Substitutions in a nanobody modelled against archaeal ribosomal protein S19e

A phenylalanine on a helix near the N-terminus stood out in the binding site on the target, the archaeal 30S ribosomal protein S19e. The binder was a 121-residue nanobody (VHH). All structures, and every verdict on whether a substitution strengthened, weakened or maintained binding, came from computation rather than measurement.

Target sequence: MHNWSKYNDGEFMKKSKTIIKAELLKKLRRRGNWGNSHTAFDDLPRGFPKDLRGSVKEIADELAKEGLLLDKPTGYGRHVSLNPQRKAEIDRIIEEALD

Starting nanobody sequence: QVQLVESGGGLVQAGGSLRLSCTASGYLSRFRVLAWYRQAPGKERELVAAIFARRDTAYADSVKGRFTISRDNTKNTVSLQMDSLKPEDTAVYYCNAIRLGGVGPSSGGFWGQGTQVTVSS

Here is the predicted structure of the unmutated complex.
């Protein structure tokens, strides 16, 4: 079943990315993944529909480049966490998209 | 397991209107994206309209101004009002609901079985 990643609708993709971004940040916040409490990058798509998992990873990369996620390379893979210095912005992103 | 049931399809003359409804067995407020897709014979399934958690909408260019998606969390439905129908709108229409950030085995996307819309000249 192919839905989101197969359809290149600019408006749909922009709004979908906004929702995915906020849900990813909310998932990490709920789990307490701040600063040194990191989690595996490859596990980030868990809990998202199969068709969206590539988008979750792409968005996570964008968030790391923006400094909202901290990158933690490890001997057994890439890990990430929420940047505690950006908590107010992370909270705002979640609230504006989901609340 | 969430079930989606579409209704409202049928045969209509060009220029006419139809209203599709999709009812979920669970709370629609848990779904971040609700959408209608369609698939004509020999063609790939395409997005028609979507409604997001904050009521933002998105439409395929081919249906803008003619179709309106809406949701009613009280009645647990998502609807597609289709006006000024054209023969090119003939397709099986599918309801799609996506729950993001959920827990347990029912997290993810769900599809209805589809409803036929046929627009005659």
């Amino acid at each position: 079943m192919h839905n989101w990643s197969k359809y290149n609708d600019g408006e749909f993709m922009k709004k979908s990315k906004t929702i995915i971004k906020a849900e990813l940040l909310k998932k990490l916040r709920r789990r307490g993944n701040w600063g040194n409490s990191h989690t595996a990058f490859d596990d980030l798509p868990r809990g998202f529909p199969k068709d969206l998992r590539g988008s979750v990873k792409e968005i996570a990369d964008e968030l790391a480049k923006e400094g909202l996620l901290l990158d933690k390379p490890t001997g057994y893979g890439r890990h990430v966490s929420l940047n505690p210095q950006r908590k107010a912005e992370i909270d705002r992103i979640i609230e504006e998209a989901l609340d | 397991q969430v079930q989606l049931v579409e209704s409202g399809g049928g045969l209509v003359q060009a220029g006419g209107s139809l209203r599709l409804s999709c009812t979920a067995s669970g709370y629609l407020s848990r779904f971040r994206v609700l959408a209608w897709y369609r698939q004509a014979p020999g063609k790939e399934r395409e997005l028609v309209a979507a409604i997001f958690a904050r009521r933002d909408t998105a439409y395929a260019d081919s249906v803008k101004g003619r179709f309106t998606i809406s949701r009613d969390n009280t009645k647990n439905t998502v609807s597609l009002q289709m006006d000024s129908l054209k023969p090119e709108d003939t397709a099986v229409y599918y309801c799609n609901a996506i729950r993001l950030g959920g827990v347990g085995p029912s997290s993810g996307g769900f599809w209805g079985q589809g409803t036929q819309v046929t627009v005659s000249s």

Residues were numbered sequentially along each chain, without an antibody numbering scheme. In the starting model, that phenylalanine, target F12, lay against binder L47, A50, F52 and A58. Each mutant was made from, and compared with, the best design up to that point, called the working design. All substitutions were in the binder.

Mutant 1. R54K, L100V and G101V were introduced together. In CDR2, R54 had hydrogen-bonded to the backbone of target E96 and D99 and rested on E96 and A97. In CDR3, L100 had lain against target E23, F48 and P49, while G101 grazed E23, R30 and G47. When evaluated, the combination was predicted to hurt binding, and it was dropped. No reliable pose emerged. Lysine offers fewer hydrogen-bond donors than arginine, and valine is shorter than leucine and bulkier than glycine, so any of the changes could have been responsible.

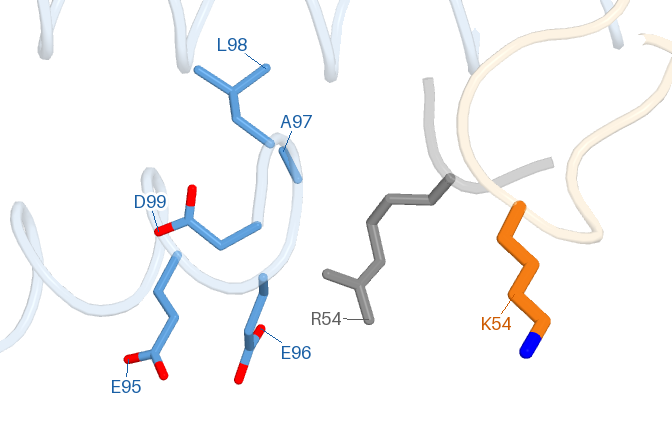
R54K near target E95 to D99, with the mutant laid onto the earlier pose; in the close-ups, the old side chain is gray, the new one orange and target residues blue. Dashes in these pictures mark polar contacts in a single prediction; the text counts only contacts that most of the models share.

Mutant 2. G109R replaced a CDR3 glycine that had only brushed target P49. The substitution enhanced predicted affinity and entered the working design. R109 lay against target W4 and formed a salt bridge with D51. Binder S107 also gained a hydrogen bond to the backbone of target G47, while binder V33 lost contact with W4. Arginine probably suited this spot because it could both cover an aromatic ring and pair with a nearby carboxylate.

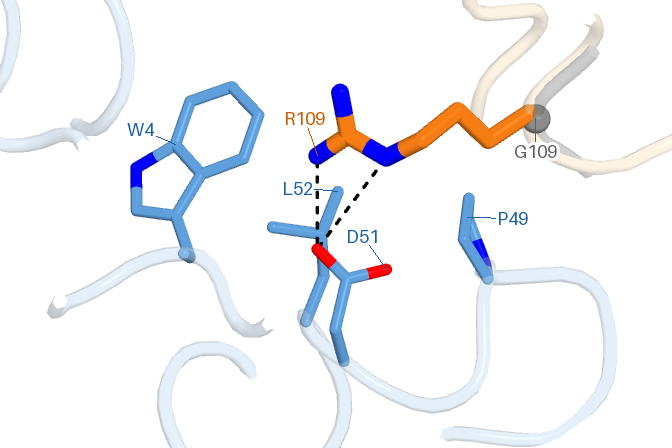
G109R with target W4, P49, D51 and L52.

Mutant 3. R32Y altered a CDR1 arginine that had contacted target I19, E23 and L98, forming a salt bridge with E23 but sitting close to the like charge of K26. The mutant was annotated as affinity-reducing in the prediction and was not kept. Y32 still lay against target I19 and L98 but no longer engaged E23. Losing a polar partner for that glutamate may have outweighed any relief of repulsion from K26.

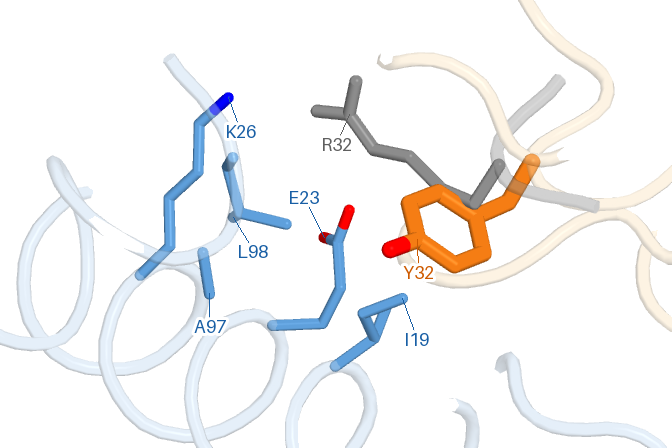
R32Y with target I19, E23, K26 and L98.

Mutant 4. V103D placed an acid at a CDR3 position that had made no consistent contact with the target. Overall, predicted binding was essentially unaffected, and the working design kept valine. D103 did form a salt bridge with target R31. Exposed ion pairs often yield little, because both charges are already well solvated, and that may have applied here.

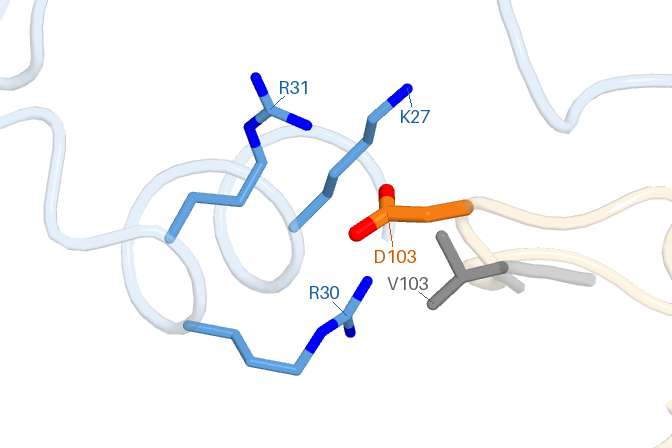
V103D with target K27, R30 and R31.

Mutant 5. G104D changed the next CDR3 residue, which likewise had no stable partner on the target. It made computed binding no different to speak of and was not adopted. D104 only skimmed target G47 and R53, while binder I98 lost its packing on target W4 and binder S107 its packing on G47. The position appeared too peripheral to matter much.

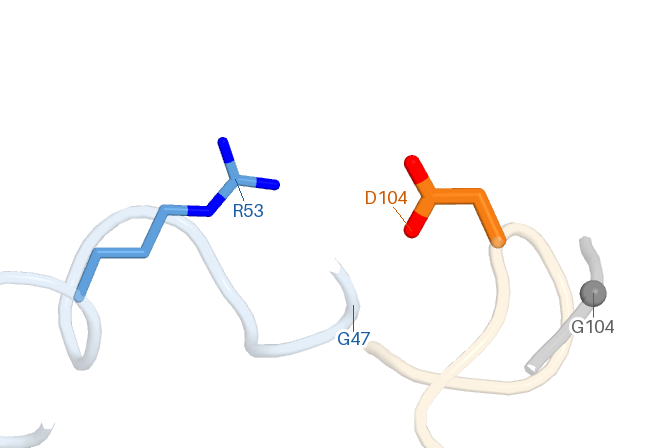
G104D with target G47 and R53.

Mutant 6. A50Y enlarged a CDR2 alanine that had sat against target F12. On evaluation, it was predicted to hurt binding and was discarded. The complex could not be modelled with confidence. Alanine had probably left room for the F12 ring among the surrounding binder side chains, and tyrosine may have competed for that space.

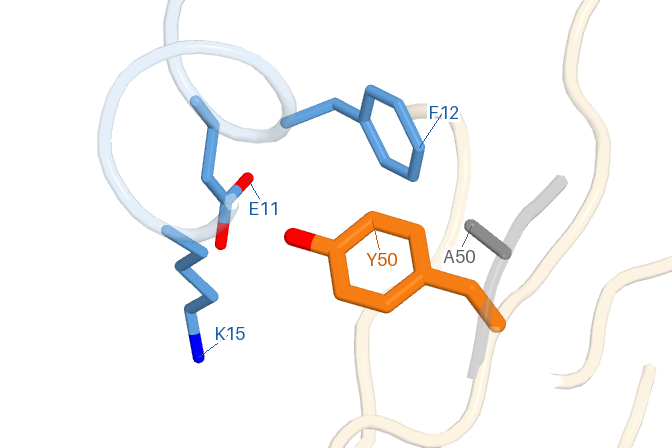
A50Y with target E11, F12 and K15.

Mutant 7. L100K put a charge in place of the CDR3 leucine that had rested on target E23, F48 and P49. The substitution greatly reduced predicted affinity and was rejected. No dependable pose was obtained. Although target E23 offered an opposite charge, F48 and P49 made the patch largely nonpolar, and shielding a lysine from water there was likely to be costly.

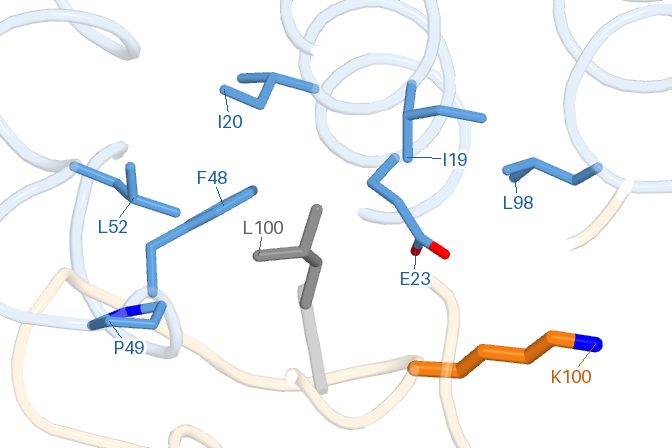
L100K near target I19, I20, E23, F48 and P49, with the mutant laid onto the earlier pose.

Mutant 8. V33I was combined with G104D. V33, in CDR1, had made only marginal contact with target F12, and G104 had no regular partner. The pair was annotated as affinity-enhancing in the prediction, and both were carried forward. I33 reached target S16, whereas D104 made no lasting contact. Binder I98 left target W4, and binder R54 lost a hydrogen bond to the backbone of target D99. Since G104D alone had been neutral in the same background, the gain probably came from the extra carbon of isoleucine filling space beside the target helix.

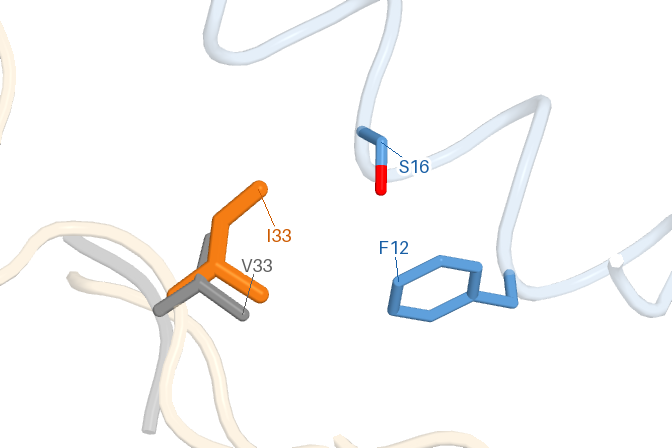
V33I with target F12 and S16.

Mutant 9. Y59F and D104S were tested together. Y59, in CDR2, had lightly touched target E11, and D104 had been free of steady contacts. On balance, predicted binding was unaffected, and neither was retained. F59 merely grazed target D9, and S104 found no partner. Neither the tyrosine hydroxyl nor the aspartate charge seemed to have been contributing much.

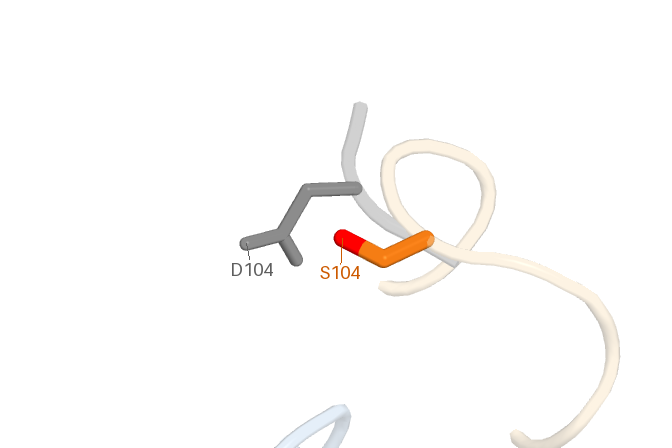
D104S, with the old binder laid onto the new pose and no target residue near enough to be drawn.

Mutant 10. I98L, R99K and G102Y all fell in CDR3. I98 had lain against target L52, R99 had no persistent contact, and G102 had brushed target G47. Together they made modelled binding about the same, so the working design was unchanged. L98 contacted target P49 and L52, K99 remained unengaged, and Y102 lay against target K27 and R30. The contacts did not explain why this added packing brought no gain.

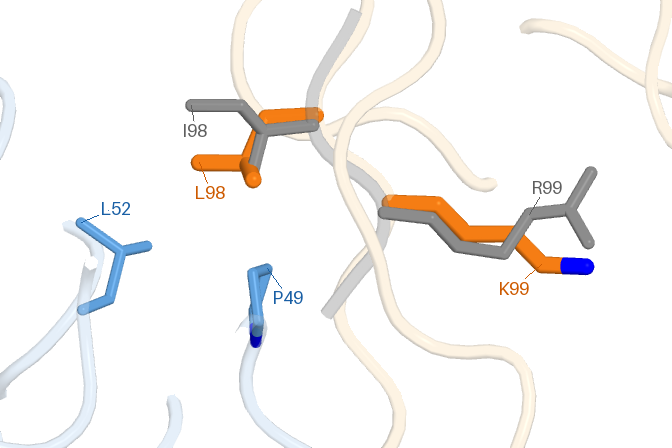
I98L and R99K with target P49 and L52.

Mutant 11. I33Y and A53F introduced aromatic rings into CDR1 and CDR2. I33 had rested on target S16, and A53 had just reached target A97. Evaluation predicted that the pair hurt binding severely, and it was set aside. No credible pose was found. The rings may have been too bulky, particularly at binder position 33, where the small step from valine to isoleucine had appeared to help, but their effects were not separated.

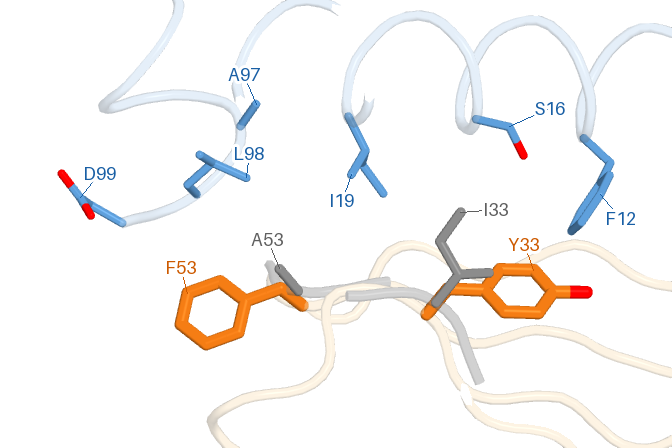
I33Y and A53F with target F12, S16, I19, A97 and L98.

Mutant 12. R55G and D104G removed two charged side chains, in CDR2 and CDR3 respectively, neither of which had consistently touched the target. The substitutions were roughly neutral for predicted affinity and were not taken forward. Neither glycine made a stable contact, in keeping with both positions lying outside the interface proper.

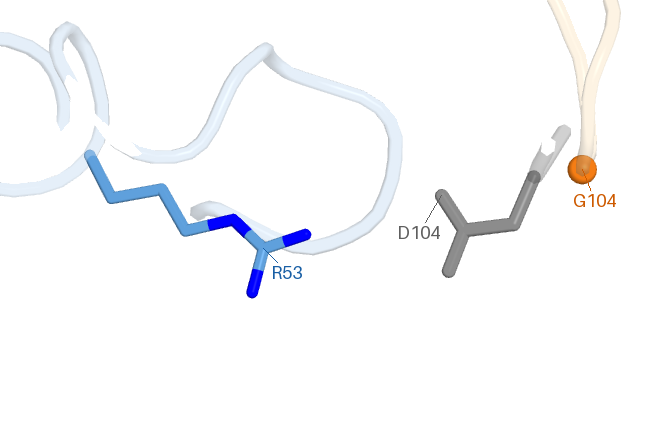
D104G with target R53.

Mutant 13. A53I, V103D and S107A were made together. A53 had skimmed target A97, and V103 had no fixed partner. S107, in CDR3, had lain against target G47 and hydrogen-bonded to its backbone. The set was annotated as affinity-enhancing in the prediction and became the working design. I53 contacted target L98, D103 paired with target R31, and A107 stayed against G47 without the hydrogen bond. Elsewhere, binder Y37 gained a hydrogen bond to target N8, and binder D56 lost its packing on target K15. V103D alone had been neutral in an earlier background, so the new nonpolar contact of I53 was a plausible contributor, though no mutant isolated it.

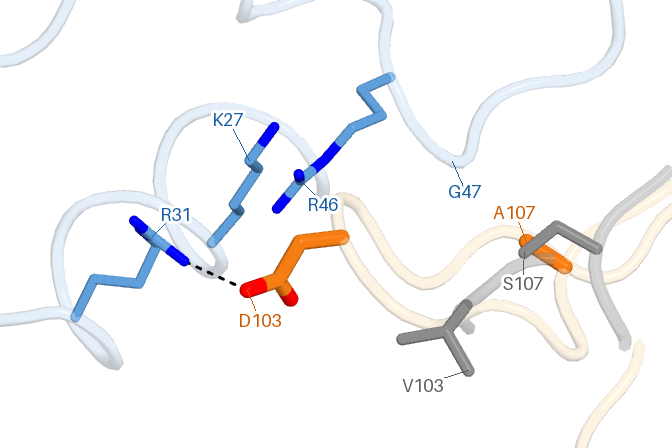
S107A and V103D with target K27, R31, R46 and G47.

Mutant 14. L100K was tested in the updated background, where the leucine still lay against target E23, F48 and P49. The result was far poorer predicted binding, and leucine was retained. This time a pose was obtained, in which K100 only grazed target E23 and G47 and had left F48 and P49. Binder I33, Y37 and E44 also lost their contacts with target F12, N8 and K6, respectively. These wider losses suggested that L100 helped seat the whole nanobody.

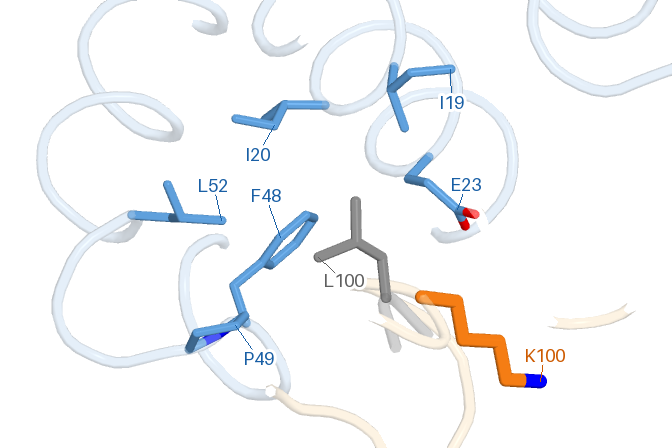
L100K with target I19, I20, E23, F48 and P49.

Mutant 15. R54A was paired with A107S. R54 had hydrogen-bonded to the backbone of target E96 and D99 and lain along E96, A97 and D99, while A107 had rested on target G47. The pair made predicted binding weaker and was not kept. A54 made no steady contact. S107 regained its hydrogen bond to G47, the backbone of binder G101 bonded to target R30, and binder D103 paired with target K27, but these did not compensate. Loss of the arginine's hold on the acidic C-terminus of the target was the likelier cause, although it was not tested alone.

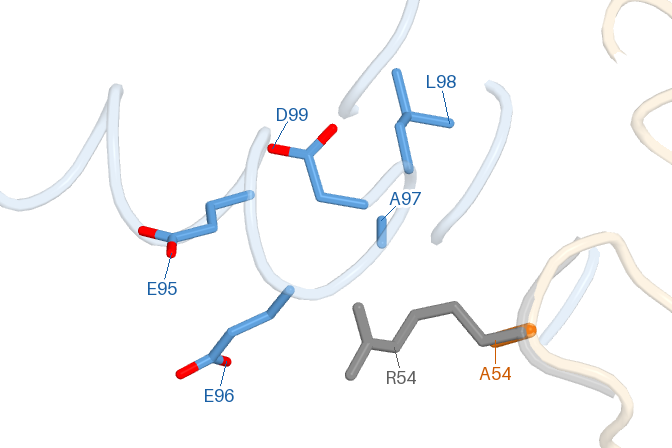
R54A with target E95, E96, A97, L98 and D99.

Mutant 16. L28I and R32N in CDR1 were combined with R55G in CDR2. L28 and R55 had lacked stable contacts, whereas R32 had lain against target I19 and formed a salt bridge with E23, close to the positive charge of K26. On evaluation, the combination was predicted to help binding, and all three were adopted. N32 stayed against target I19 and hydrogen-bonded to E23, while I28 and G55 remained unengaged. Binder I98 returned to target W4, and binder A107 left target G47. Unlike tyrosine, asparagine shed the positive charge while still engaging E23. That may have explained the gain, but the other substitutions could have contributed.

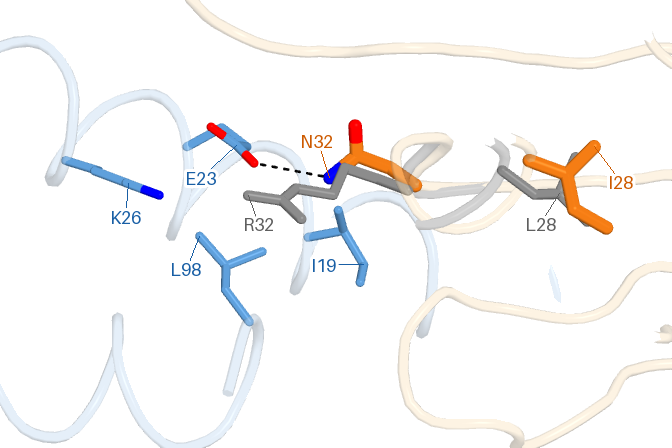
R32N and L28I with target I19, E23, K26 and L98.

Mutant 17. F52Q and T57Q in CDR2 were combined with G101D in CDR3. F52 had covered target F12, K15 and S16, and the backbones of T57 and G101 had hydrogen-bonded to target K15 and R30, respectively. The substitutions sharply reduced predicted affinity and were rejected. Q52 contacted target F12, K15 and I19, but Q57 lost hold of K15. D101 formed a salt bridge with target R30 while approaching the like charge of E23. Binder Y37, L47 and A58 lost contacts with target N8, Y7 and E11, respectively. Both the loss of an aromatic ring beside F12 and repulsion from E23 were plausible causes.

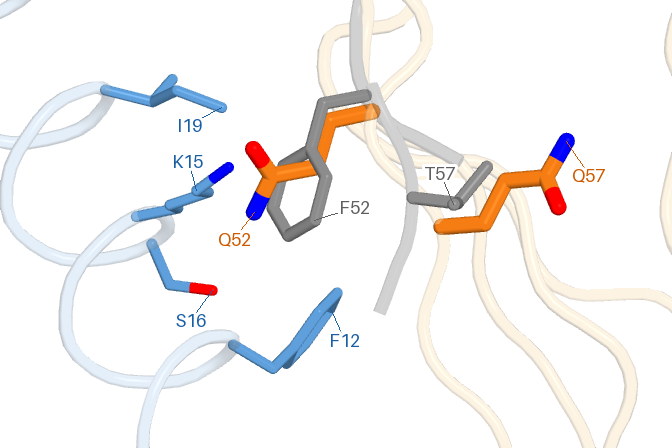
F52Q and T57Q with target F12, K15, S16 and I19.

Mutant 18. I98V shortened the CDR3 isoleucine that had rested on target W4. It was annotated as approximately affinity-neutral in the prediction, and isoleucine was kept. V98 only brushed target P49 and L52, and binder I33, Y37 and L47 lost contacts with target F12, N8 and Y7, respectively. The contacts did not account for so little change, although leucine had also been tolerated here in mutant 10.

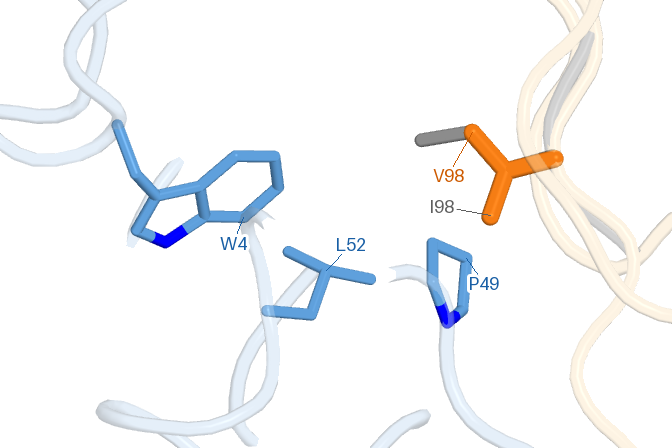
I98V with target W4, P49 and L52.

The best design overall was mutant 16, which carried L28I, R32N, V33I, A53I, R55G, V103D, G104D, S107A and G109R. Its predicted binding was far better than that of the starting nanobody, and its interface was modelled with moderate confidence. In that model, binder D103 paired with target R30 rather than R31.

Final nanobody sequence: QVQLVESGGGLVQAGGSLRLSCTASGYISRFNILAWYRQAPGKERELVAAIFIRGDTAYADSVKGRFTISRDNTKNTVSLQMDSLKPEDTAVYYCNAIRLGGDDPSAGRFWGQGTQVTVSS

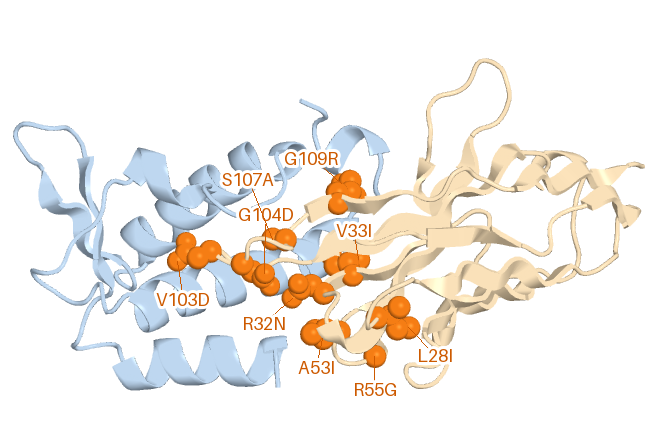
The whole final complex, with the target in pale blue, the binder in pale orange and side chains that differ from the start as orange spheres.

Taken together, the predictions favored close nonpolar packing at two places on this target. Around target F12 and S16, they favored a small residue at binder position 50 and isoleucine at 33, with L47, F52 and A58 completing the surface. Against target I19, I20, F48 and P49, they favored leucine at binder position 100.

At the margins, the predictions favored arginine at binder position 109, spanning target W4 and D51. Less directly, because the substitutions came in groups, they favored arginine at 54 for the target's C-terminal backbone, asparagine at 32 for target E23, and isoleucine at 53. Binder positions 55, 59 and 104 appeared permissive, 98 tolerated each branched aliphatic residue tried, and a salt bridge from 103 added little by itself.

The clearest things to avoid, according to the predictions, were lysine at binder position 100, tyrosine at 50, and tyrosine at 32, where it left target E23 without its partner. Paired aromatic rings at 33 and 53 were also disfavored, as was the combination of glutamines at 52 and 57 with an acid at 101.